Substitutions in a minibinder against a Massilia HAD hydrolase-like protein

The target was a HAD hydrolase-like protein from an unclassified Massilia, possibly one domain of it. The site comprised a strand hairpin and neighbouring loops and helices. All structures and outcomes below were computed, and none rests on a measurement.

Target sequence: MEVIYFDIGDTLAKAEFADDGKLVFHPLPGAIEALETLAAHRKGIISDPGEGQAAQDKAKAALQAAFGKYFSESALIHWGSKKSTALFEQAIKESGVKGDACLFVGENARERQCAKDAGMRTAATPQQAVQEVAAAPRPQPEQKREL

Starting minibinder, 67 residues: MTIRERVEEALRELGGFAMPSRVGEAAERLAREIAAEGGLTEEEAVRAVMKEVKRAIREGKIEPKFR

The target's hairpin carried Phe17 and, at its turn, Asp19, Asp20 and Gly21. Nearby lay a loop from Asp48 to Glu51 and a helix bearing Lys58. The starting minibinder was the first parent sequence.

Predicted binding verdict for M50S: worsened. In the binder's third helix, Met50 had rested against target Phe17, Asp19 and Gly21. The mutant could not be placed reliably on the target, perhaps because serine was too small and polar to cover the hairpin.

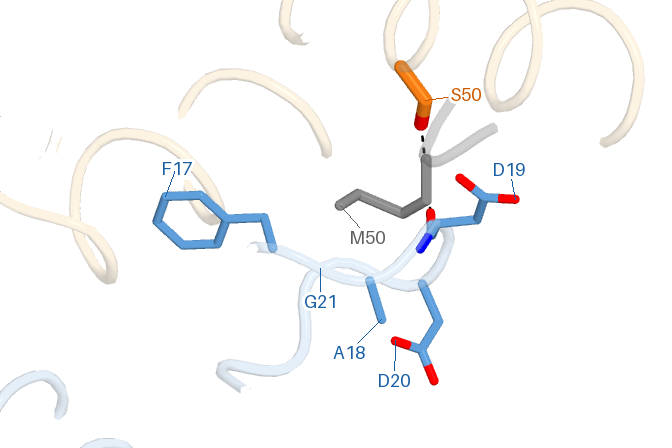
M50S beside target Phe17, Asp19 and Gly21, with the old side chain gray, the new one orange and target residues blue. Dashes in these pictures mark polar contacts in a single prediction; the text counts only contacts that most of the models share.

M19S probably left the binder holding the target less tightly. Met19, in the binder's first strand, had lain along target Asp48, Pro49 and Gly50. No dependable pose emerged with serine, suggesting that this loop favored a longer, nonpolar partner.

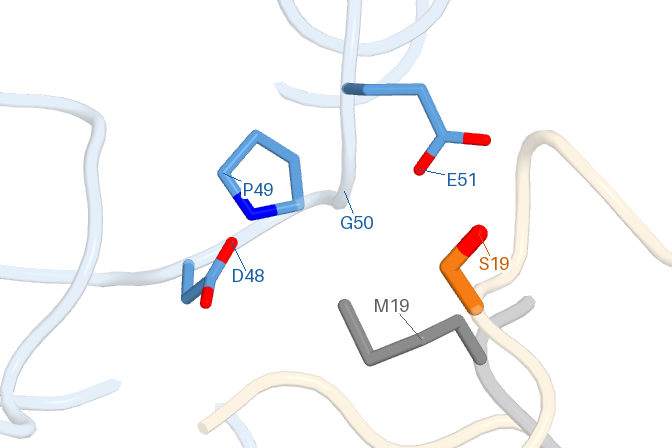
M19S beside target Asp48, Pro49 and Gly50.

Carrying F66N, the binder was predicted to attach less firmly. Phe66, in the binder's tail, had sat among target Ile8, Leu23, Phe25, Pro49 and Ala59. A small amide would suit this hydrophobic pocket poorly, and the mutant's placement was uncertain.

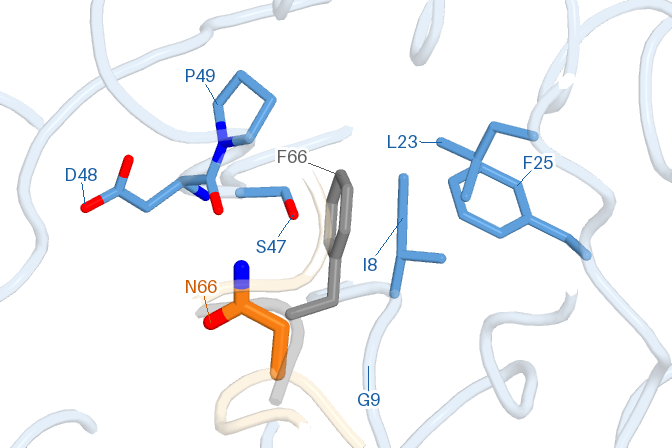
F66N near target Ile8, Leu23 and Phe25, overlaid on the parent pose.

Between the parent sequence and M19K/S21D/K54Q, the better predicted binder was the parent. The mutant, which had no clear pose, put charges at binder positions 19 and 21, both beside the target's Pro49 loop. It also removed the charge that binder Lys54 had paired with target Asp19. The three effects could not be separated.

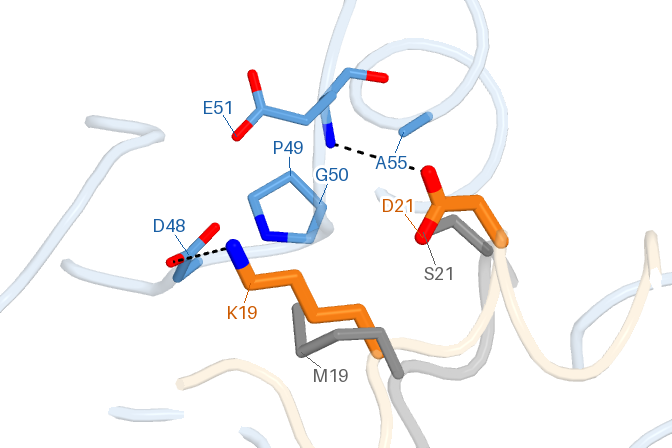
M19K and S21D beside target Asp48, Pro49, Gly50 and Glu51.

F66H was computed to be detrimental and gave no trustworthy complex. Histidine kept an aromatic ring, but a smaller and more polar one, so aromaticity alone seemed insufficient for the pocket at target Ile8 and Phe25.

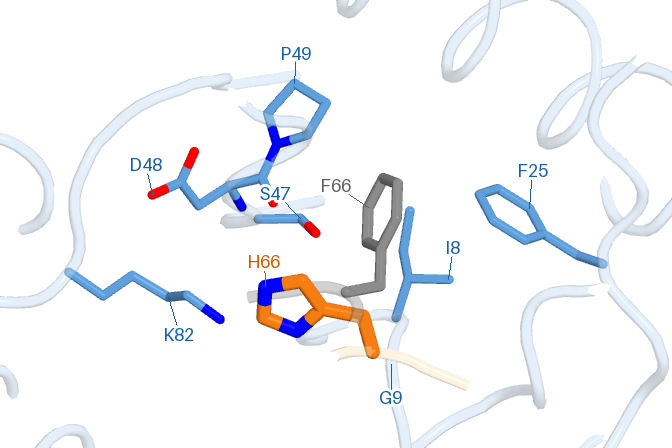
F66H near target Ile8, Phe25 and Pro49, overlaid on the parent pose.

With E28V/I57L/F66M, predicted binding worsened, and the pose was unresolved. Valine could not keep binder Glu28's salt bridge to target Lys58, leucine reshaped a contact with target Phe17, and methionine replaced the pocket's rigid ring with a flexible chain. Any of these could have contributed.

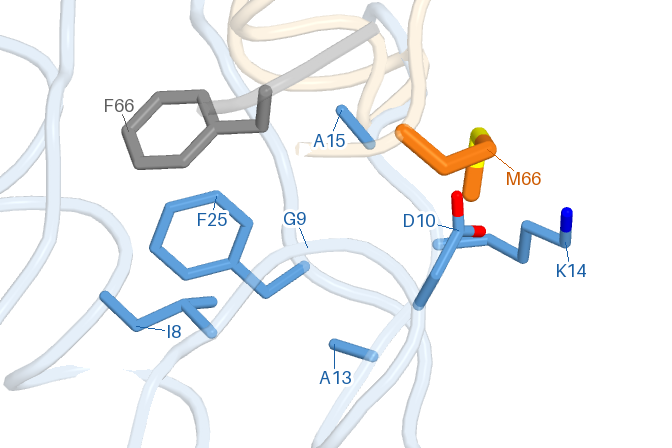
F66M near target Ile8, Ala15 and Phe25, overlaid on the parent pose.

K54V probably loosened binding. Lys54, in the binder's third helix, had formed a salt bridge with target Asp19. Valine offered neither the reach nor the charge, which may explain why the mutant found no convincing position.

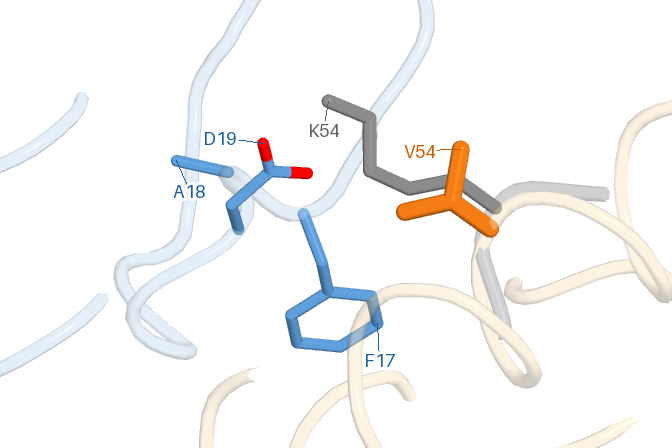
K54V beside target Phe17, Ala18 and Asp19.

Carrying S21D/R47L/E63Q, the binder was expected to hold less firmly, and its pose was indeterminate. Binder Ser21 had only grazed the target's Pro49 loop, and binder Arg47 target Asp19. Neutralizing binder Glu63 should have eased repulsion from target Asp10. An added acid near target Glu51, or lost positive charge near the hairpin, may have outweighed that relief.

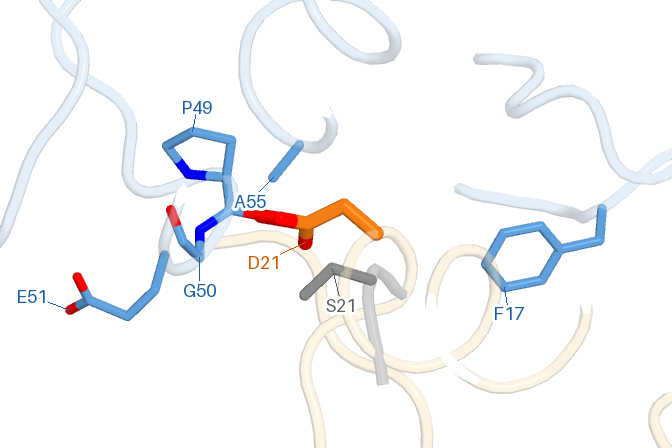
S21D beside target Pro49, Gly50, Glu51 and Ala55.

Of the parent sequence and E28H/R47V/M50E, the predictions preferred the parent. The mutant gave up the acid facing target Lys58, removed binder Arg47 and brought a new acid toward target Asp19. Charge mismatch was plausible, but there was no reliable pose to check.

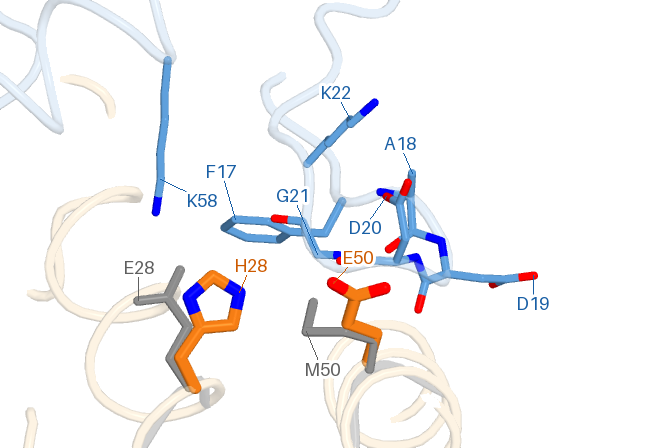
M50E and E28H near target Asp19, Gly21 and Lys58, overlaid on the parent pose.

E28Q/V53P/E63D was judged detrimental in the model, with no settled pose. Binder Val53 had hardly met target Phe17, but proline could have distorted the third helix. The partner of target Lys58 also lost its charge, while binder position 63 stayed acidic.

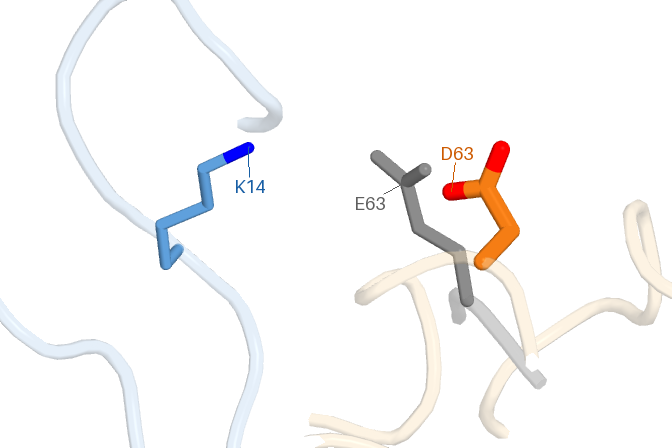
E63D near target Lys14, overlaid on the parent pose.

Predicted binding verdict for G24Q/V46K/P64M: greatly improved. Gly24, in the binder's second helix, had merely brushed target Phe17. Gln24 lay against target Phe17 and Lys58 and hydrogen-bonded to Lys58 and the Gly21 backbone. Binder Met64 reached target Glu16 and Phe17, where proline had made little contact, whereas binder Lys46 largely lost valine's contact with target Asp20.

Elsewhere, binder Pro20 gained contact with target Leu23, binder Val53 and Lys54 engaged target Phe17, and binder Met50 left target Asp19. Fuller coverage of the hairpin probably helped, though no substitution was isolated. This mutant became the parent sequence.

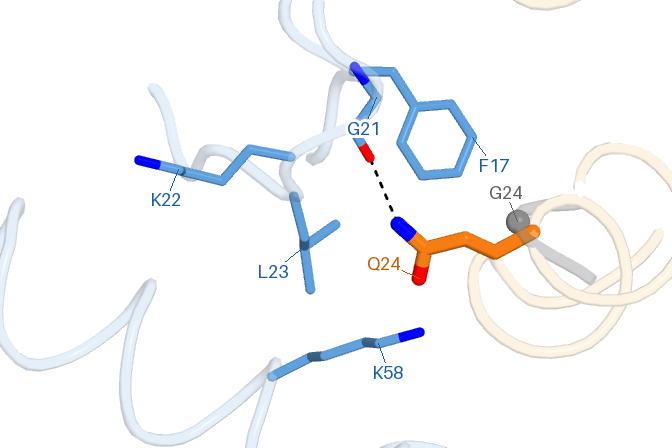
G24Q among target Phe17, Gly21 and Lys58.

M50I probably made binding tighter. Binder Met50 had been touching target Phe17 and Gly21; isoleucine settled against Asp19 and Gly21, and binder Arg47 gained contact with target Asp20. A compact, branched hydrophobe apparently fitted the turn better. The substitution was carried forward.

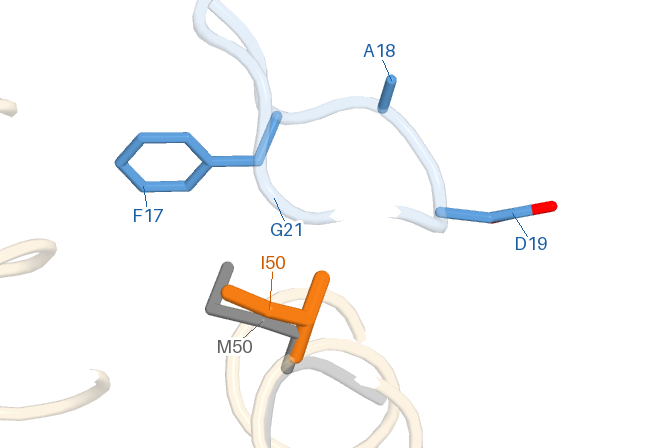
M50I beside target Phe17, Asp19 and Gly21.

Carrying S21N/I50S/R67Q, the binder was predicted to attach less firmly. Binder Asn21 touched target Gly50 and Ala55 but lacked serine's hydrogen bond to the Pro49 backbone. Binder Ser50 only skimmed the hairpin turn, and binder Arg47 and Lys54 lost contacts with the hairpin, although binder Ile57 regained target Phe17. Binder Gln67 kept the backbone hydrogen bonds to target Ser47, Asp48 and Lys82 but forfeited arginine's salt bridge to Glu111. The cost may have been shared.

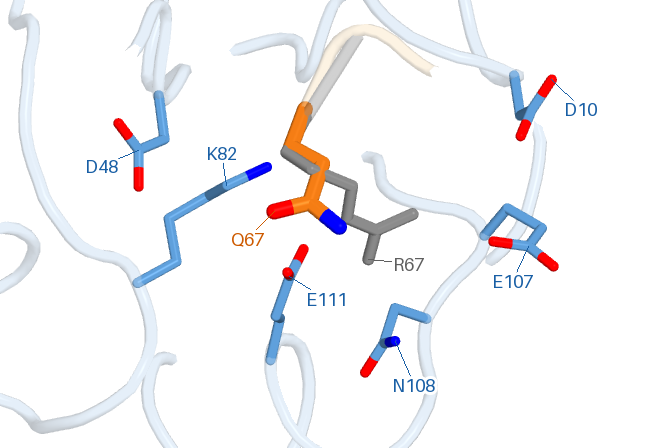
R67Q near target Asp48, Lys82 and Glu111.

Between the parent sequence and K46R/I50R/F66A, the parent was by far the better predicted binder, and the mutant had no credible pose. Binder position 46 had been peripheral. The likelier causes were a bulky arginine at the hairpin turn and an alanine too small to fill the hydrophobic pocket.

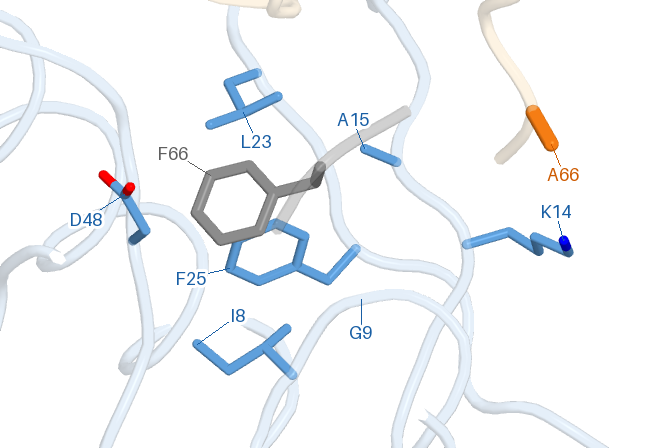
F66A near target Ile8, Leu23 and Phe25, overlaid on the parent pose.

E13R/P20M/I57E was computed to be beneficial. Binder Pro20 had touched target Phe17 and Leu23, and methionine extended that contact to Ala15 and Glu16. Binder positions 13 and 57 had no persistent target contact before or after. Binder Val53 lost target Phe17, and binder Phe66 lost target Gly9. Met20 offered the most direct explanation, but was not tested alone. All three substitutions entered the parent sequence.

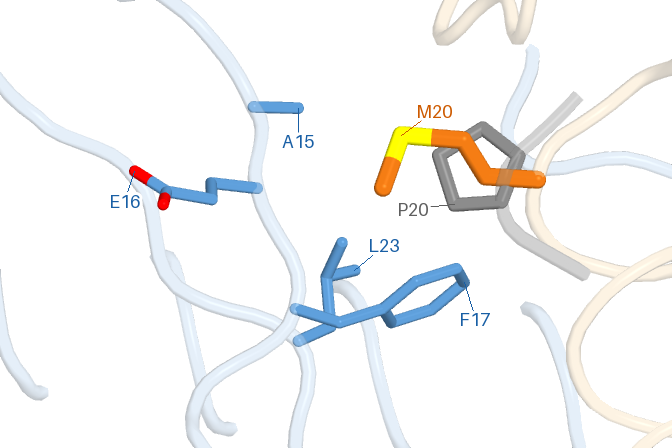
P20M against target Ala15, Glu16, Phe17 and Leu23.

With M19S/S21L/M64F, predicted binding worsened sharply. Binder Ser19 lost methionine's contact with target Asp48, and binder Leu21 traded the hydrogen bond to the target's Pro49 backbone for contact with Ala55. Binder Phe64 still met target Phe17, and binder Lys65 gained a salt bridge to target Asp10. A weakened hold on the Pro49 loop was the likely cost, consistent with M19S alone.

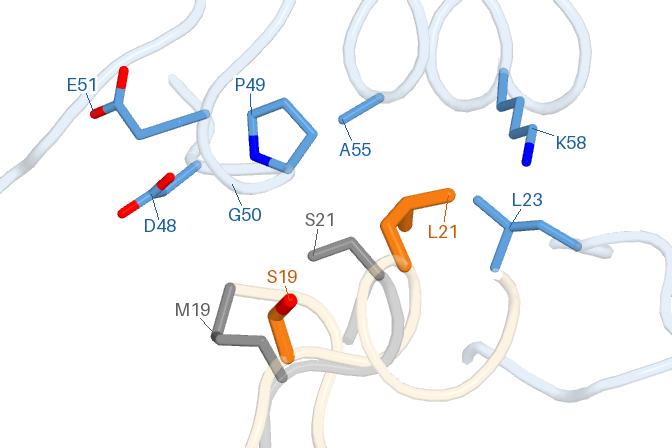
S21L and M19S near target Asp48, Pro49 and Ala55.

The best design overall carried E13R/P20M/G24Q/V46K/M50I/I57E/P64M. It was predicted to bind far better than the start, with a confidently modelled interface.

Final sequence: MTIRERVEEALRRLGGFAMMSRVQEAAERLAREIAAEGGLTEEEAKRAVIKEVKRAEREGKIEMKFR

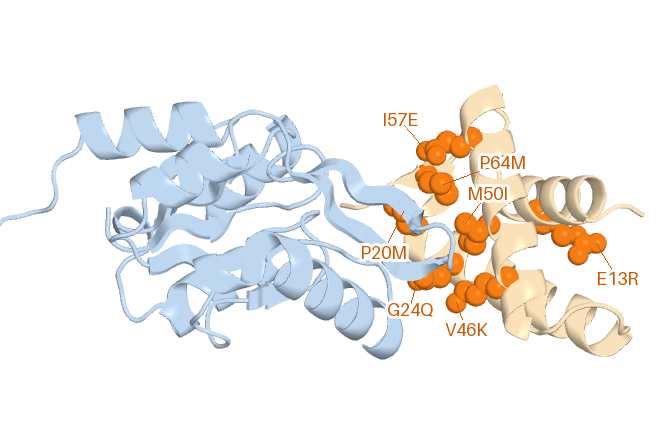
The final complex, with the target pale blue, the binder pale orange and the side chains that differ from the start as orange spheres.

The predictions favored a large nonpolar ring, Phe66, in the target's Ile8, Leu23 and Phe25 pocket, and a branched hydrophobe, Ile50, at the hairpin turn. They favored surrounding target Phe17 with binder Met20, Val23, Gln24 and Met64, the glutamine adding hydrogen bonds. Along the target's Asp48 and Pro49, the preferred arrangement was binder Met19, the small hydrogen-bonding Ser21 and the backbone of Arg67.

The favored design also matched charges: binder Lys54 to target Glu16 and Asp19, binder Glu28 to target Lys58, and binder Arg67 to target Glu111. Only Lys54 among these was tested alone. The predictions argued most directly against serine at binder positions 19 and 50, polar side chains at 66 and valine at 54. Less certainly, since these came only in combinations, they disfavored charge at 50, replacing Ser21 or Glu28, and proline within the third helix.